Side-chain replacements in a nanobody against CXADR-like membrane protein

An arginine sits in a loop of CXADR-like membrane protein isoform X4, offering a binder both a positive charge and a long side chain to lie against. Nearby are a second arginine, on a strand, and a run of nonpolar residues.

Target sequence: MRHFGRLIWIVIYGISTVSCQVKVEGFISDSVLLPCIYREGPLPDQFNVHWRDKDDKIVLDINNRVQDLTTQDQVFKGRVRSFPDEYKAGNFTVVLEQARQSDSGIYECHVPKVDFQRRVQLTVAGL

Starting nanobody: EVQLVESGGGLVQPGGSLRLSCAASGFPFRFYIMAWFRQAPGKEREFVAESVIPSYIKYGASVVGRFTMSRDDSKNTVYLQMNSLRAEDTAVYYCAAQDIDDSSPGSAYWGQGTLVTVSS

Predicted structure:
Amino acid sequence: MRHFGRLIWIVIYGISTVSCQVKVEGFISDSVLLPCIYREGPLPDQFNVHWRDKDDKIVLDINNRVQDLTTQDQVFKGRVRSFPDEYKAGNFTVVLEQARQSDSGIYECHVPKVDFQRRVQLTVAGL
Amino acid sequence: EVQLVESGGGLVQPGGSLRLSCAASGFPFRFYIMAWFRQAPGKEREFVAESVIPSYIKYGASVVGRFTMSRDDSKNTVYLQMNSLRAEDTAVYYCAAQDIDDSSPGSAYWGQGTLVTVSS
């Protein structure tokens, strides 16, 4: 019963949140932008940000306004750029460099302290 | 009311330089992707440069190395420094703005453009 209710609930919420999703297109070997901007008010003094890929692998963690590369999944090491000077303004956008076709999918930026999530649909096409 | 007002266009000789400006108002500038596009007579609109943040600029292949875009969020203004100009750079240059969270077709705002003519 609870599993059925949760599945139906997740699909309904997913449909509602998908109406605001961001779509990004790029080409193999290019750099692609994965935008995430928090606009809904001031951020607390301490907060974390979690970027995850389509397979729930860690793209980047930002721990208390400092990027943490030690938790990054091996598939992303050396390919993810973030902009720490922008974190106080609520901009957690990252650049995925040297894009691969296998990078295509939905990415999620999550700020748990303020219950904020942003989904980005990435499509990487061949030449 | 959203406004994008380009300026700085004009006539310049090949090898010369021009600096375009775009003053923006009517939207929360820091939440917008800002871009430059151009359209030569009889051609489709061509991507020139875009910026989501001041420190990350992406360029079109035809202008990389010659054009520099910059963005000043404190002044709600973007700039395009055009160096080593060629006849094929002749076009109307447009400033564009799109909410970073809104990828829907037709959601971008456009200025009216500024004409750049590169001619002897």

No lab measurement is involved: every structure is computed, and every effect is judged from the predicted interface. Numbering runs sequentially along each chain and follows no antibody scheme.

The loop arginine is target R39. In the starting model, it pairs with D99 and D101 of the binder's CDR3 and touches F31 of CDR1, while CDR2 covers target L33, F83 and V95. Each design below is built from the best one so far, called the template, and compared with it.

When R30L/D101F is applied, predicted binding to the target should weaken sharply. In the template, R30 of CDR1 only grazes the target, whereas D101 forms salt bridges with target R39 and R118. The variant cannot be placed reliably. Phenylalanine cannot supply those bridges, a likely cause, though the two replacements are not separated.

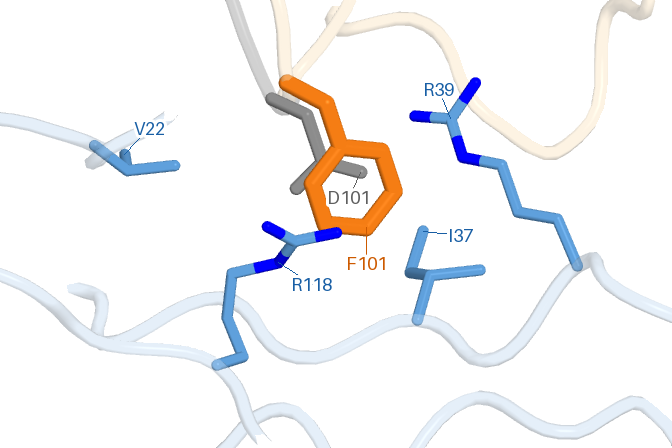
D101F laid onto the template's pose near target I37, R39 and R118, with the old side chain gray, the new one orange and target residues blue. Here and below, any dashes link polar atoms that lie close in one sampled model; a bond that most other predictions lack is treated as absent in the text.

The D101E/S103Q variant shows greatly improved predicted binding and becomes the template. Glutamate, one methylene longer than aspartate, keeps both salt bridges, rests against target P35 and I37, and hydrogen bonds to the I37 backbone. Binder Q103 trades the serine's contacts with target K23 for packing on V24. The pose shifts, bringing binder R30 against target A89 and binder Y56 against target R81, while binder K58 loses its salt bridge to target D30. Glutamate's reach plausibly helps, but either replacement could contribute.

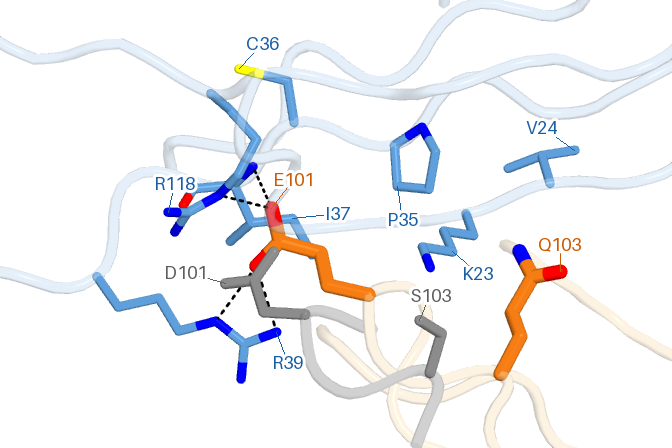
D101E/S103Q with target K23, V24, P35, I37, R39 and R118.

For this binder, F31M/P54Y/S55Y/E101V is predicted to hinder binding severely. Valine removes the charge facing the target arginines, methionine replaces the ring lying on target I37 and R39, and two bulky tyrosines enter CDR2 positions that had little contact. With no dependable pose, the loss cannot be assigned to one replacement.

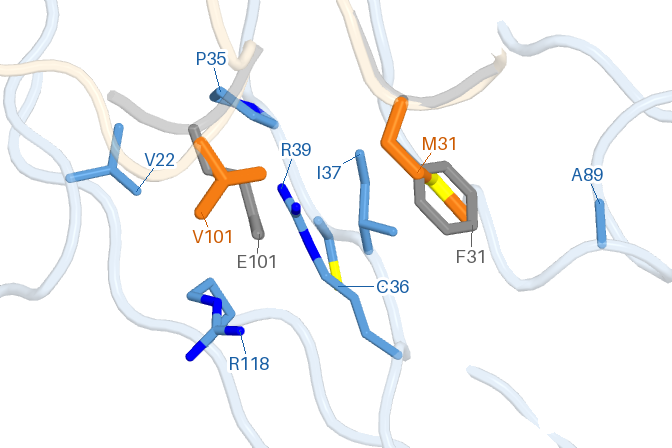
E101V and F31M laid onto the template's pose near target I37, R39 and R118.

Once I53V/P54K is introduced, the modelled interaction strengthens, and both CDR2 replacements are carried forward. The smaller valine sits against target F83 and E86, as isoleucine did. Lysine, like proline before it, only brushes E86. Its charge may suit that acidic neighbour, but no salt bridge appears, and the contacts do not explain the gain.

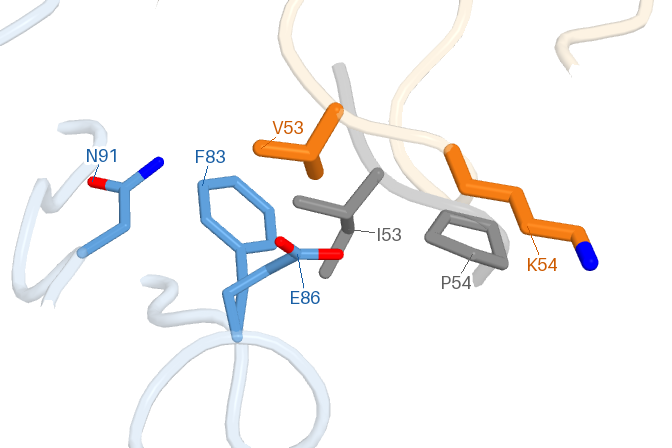
I53V/P54K with target F83, E86 and N91.

D99M/Q103W probably impairs binding heavily, according to the prediction. Methionine gives up the salt bridge from binder D99 to target R39, and binder E101 loses its bridge to that arginine too. Tryptophan still touches target V24, but the pose shifts, and new contacts from binder F47 and E50 to target R6 do not compensate. Depriving R39 of both acids is a reasonable explanation, although tryptophan's bulk may also matter.

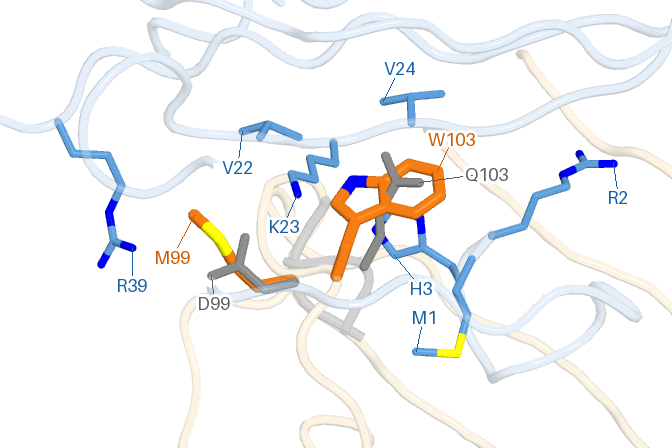
D99M/Q103W with target V22, K23, V24 and R39.

Here's my read on E101D/Q103I: probably a loss in predicted affinity. Aspartate retains both salt bridges but loses the hydrogen bond to the target I37 backbone and the packing on V22 and P35. In a shifted pose, isoleucine at 103 meets target I12, Y13 and V22 instead of V24. Keeping the charge pairs is evidently not enough in this combination.

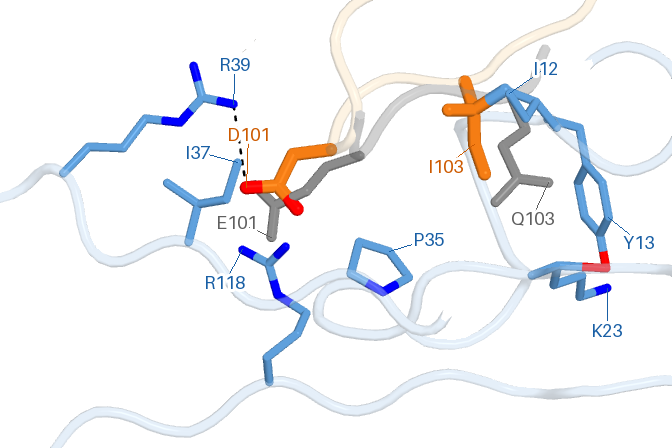
E101D/Q103I with target I12, Y13, I37, R39 and R118.

With E101D/Q103D applied, the modelled interaction should weaken. Binder position 101 is left with only its salt bridges, while aspartate at 103 exchanges packing on target V24 for glancing contacts. Both side chains are shorter, and the thinner CDR3 packing may account for the decline.

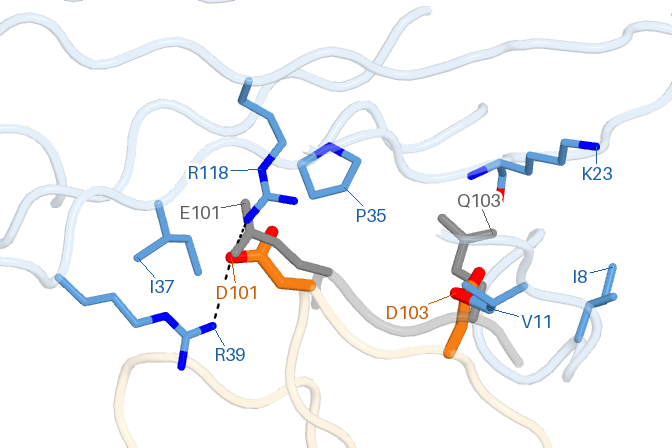
E101D/Q103D with target K23, I37, R39 and R118.

The P28A/Y56D variant shows greatly reduced predicted binding. P28 of CDR1 had scarcely any contact, but Y56 of CDR2 lay across target R81, F83 and V95. Aspartate gains a salt bridge to R81 and still touches F83, yet loses V95. A charge pair seems a poor substitute for an aromatic ring on this largely nonpolar patch, though removing the proline could also loosen CDR1.

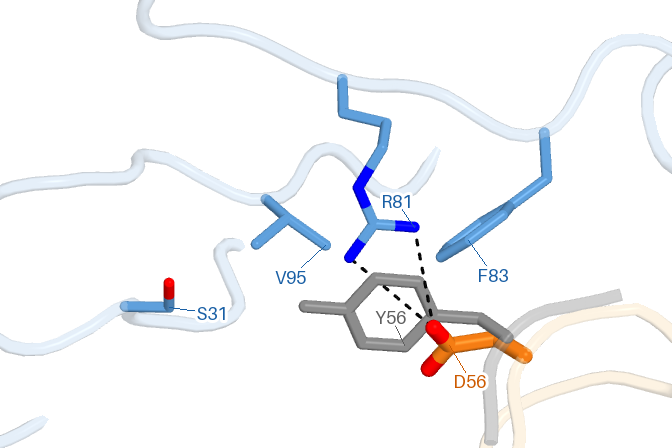
Y56D with target R81, F83 and V95.

For this binder, Q98R/E101D is predicted to be roughly binding-neutral, so the template stays. Arginine at CDR3 position 98 loses the glutamine's contact with target W9, and aspartate again keeps only the two salt bridges. The shorter acid can therefore be tolerated, which cautions against blaming it alone for earlier losses. An offsetting benefit from R98 is possible, but no contact shows one.

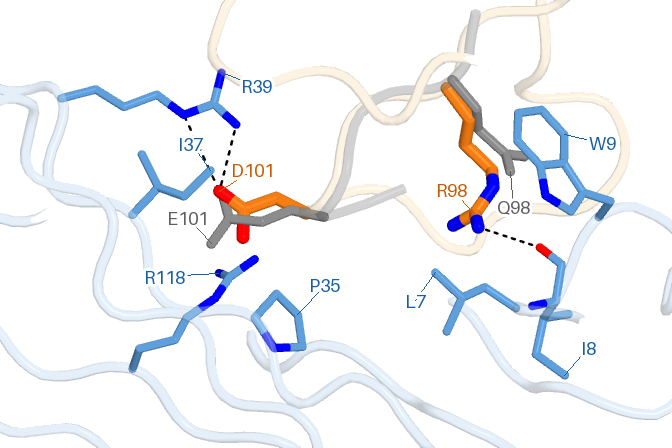
Q98R/E101D with target W9, R39 and R118.

Once V53T/K58R/E101D/Q103S is introduced, the computed interaction weakens considerably. Threonine keeps the contacts with target F83 and E86 but brings a polar hydroxyl to them. Arginine at CDR2 position 58 reaches target L7, aspartate loses the hydrogen bond to target I37, and serine regains one to the target K23 backbone. Polarity beside F83 and the shorter acid may both cost something, but neither is isolated.

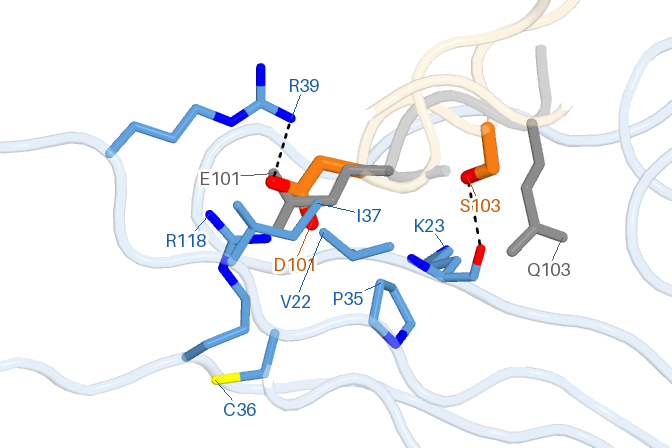
E101D and Q103S with target K23, I37, R39 and R118.

Q98R/Q103S/S104E/A108K probably improves binding, by the prediction, and all four CDR3 replacements enter the template. Serine leaves target V24 to lie against K23 and hydrogen bond to its backbone, and the pose shifts. Binder R98, E104 and K108 make no lasting target contact, and the packing on target W9 is lost. These charges might shape the loop indirectly. Since Q103S also appeared in the preceding design, its hydrogen bond alone does not guarantee a gain.

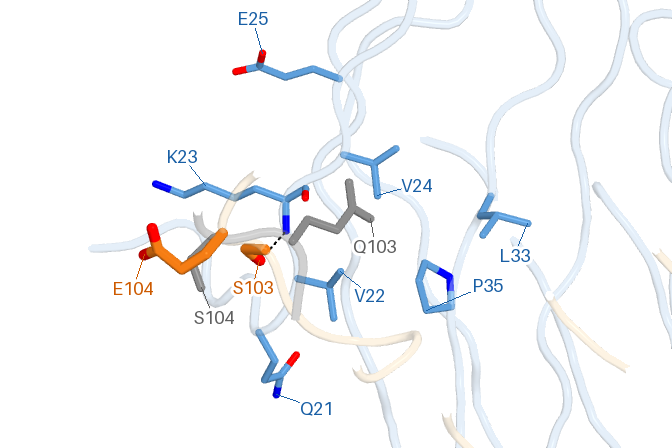
Q103S and S104E with target V22, K23 and V24.

My read on F31K/E101R is a probable large loss in predicted affinity. In the template, F31 covers target I37, R39 and A89, and E101 bridges R39 and R118. Both replacements direct positive charge toward this already positive patch. Repulsion is a natural inference, though the variant yields no trustworthy pose to inspect.

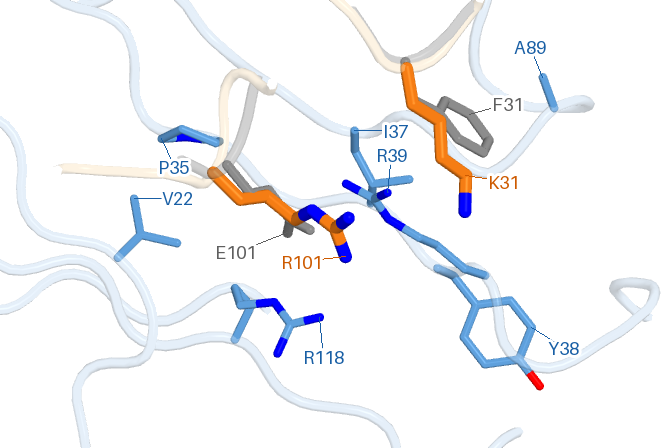
F31K/E101R laid onto the template's pose near target I37, R39, A89 and R118.

When R30M/I33M is applied, predicted binding should weaken. Binder R30, peripheral at the start, now forms a salt bridge with target E86 and a hydrogen bond to the D85 backbone in a helix. Methionine keeps only the packing on target A89, and the backbone hydrogen bond from binder S55 to target R81 also disappears. CDR1 position 33 just skims target L33 either way, so the lost polar contacts are the likelier cause.

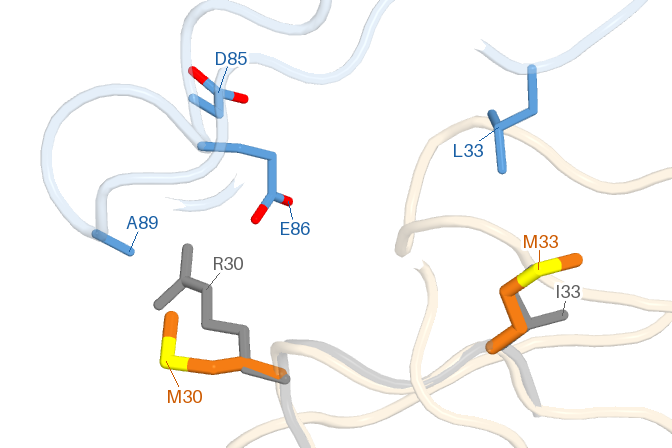
R30M/I33M with target L33, D85, E86 and A89.

The V53K/E101W variant shows far poorer predicted binding. Lysine puts a long, charged side chain where valine met target F83 and E86, and tryptophan puts a large neutral ring where glutamate paired with two target arginines. Either could disrupt the fit, and no reliable pose emerges to distinguish them.

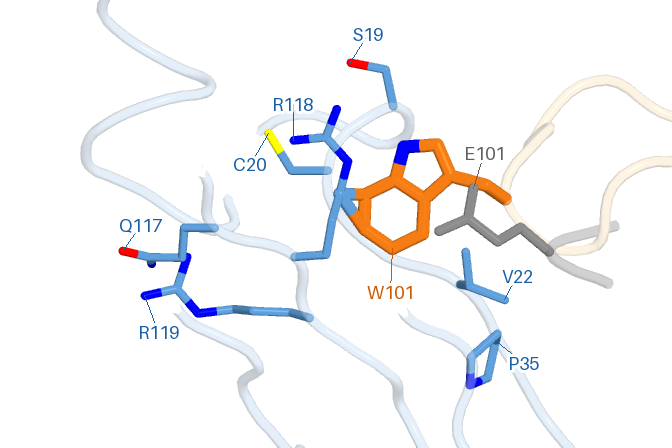
E101W with target V22, P35 and R118.

For this binder, R30F/E101Y is expected to hinder binding strongly. Both rings find partners: phenylalanine lies on target I37, R39, A89 and N91, and tyrosine even preserves the hydrogen bond to the I37 backbone. However, the salt bridges from binder positions 30, 99 and 101 all vanish, as does the S55 hydrogen bond. Aromatic packing apparently cannot repay that loss.

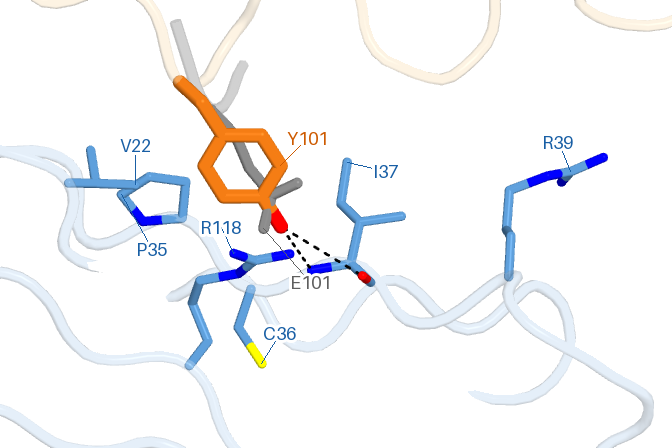
E101Y with target P35, I37, R39 and R118.

Once Y56M/E101M is introduced, the modelled interaction weakens markedly. Methionine at 56 retains target F83 and V95 but loses R81. At 101, it fits against target P35, C36, I37 and R118 without salt bridges or the backbone hydrogen bond. Methionine has roughly glutamate's reach, suggesting that length without charge is insufficient, although the missing tyrosine may share the blame.

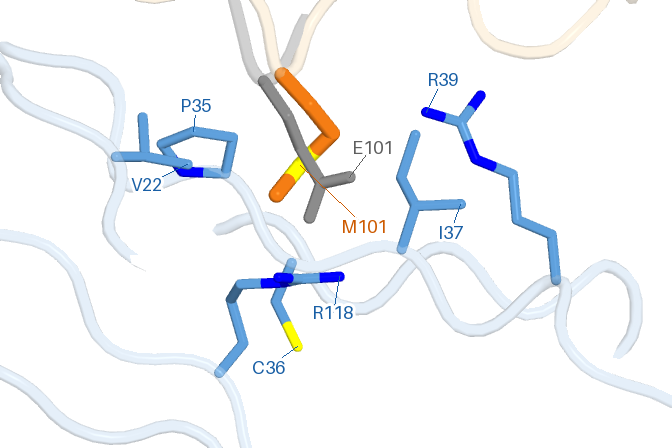
E101M with target P35, C36, I37, R39 and R118.

The best design overall carries I53V/P54K/Q98R/D101E/S104E/A108K, with position 103 back at its original serine. Its interface is modelled with confidence, and its predicted binding is far better than that of the starting nanobody.

Final sequence: EVQLVESGGGLVQPGGSLRLSCAASGFPFRFYIMAWFRQAPGKEREFVAESVVKSYIKYGASVVGRFTMSRDDSKNTVYLQMNSLRAEDTAVYYCAARDIEDSEPGSKYWGQGTLVTVSS

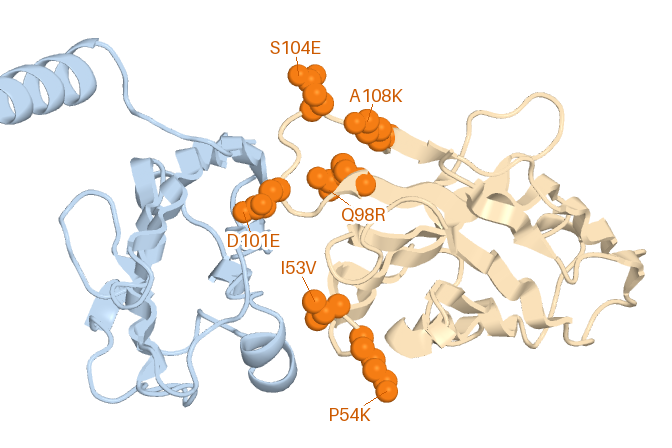
The whole final complex, with the target pale blue, the binder pale orange and side chains that differ from the start as orange spheres.

Above all, the predictions favor acidic side chains at binder positions 99 and 101, facing target R39 and, from 101, R118. Glutamate at 101 adds packing and a backbone hydrogen bond, though aspartate is tolerated in one combination. Every design with a neutral or positive residue at either position fares much worse, always alongside other replacements.

Around these charges, the favored binder has aromatic F31 and nonpolar I100 on target I37, small nonpolar V52 and V53 on target L33 and F83, and aromatic Y56 across target R81, F83 and V95. Binder R30 pairs with target E86, and binder S103 hydrogen bonds to the target K23 backbone. The charged residues at binder positions 54, 98, 104 and 108 accompany gains without a clear role in contact. The predictions argue against pointing positive charge at target R39 and R118, trading salt bridges for hydrophobic bulk, or giving up the rings at binder positions 31 and 56.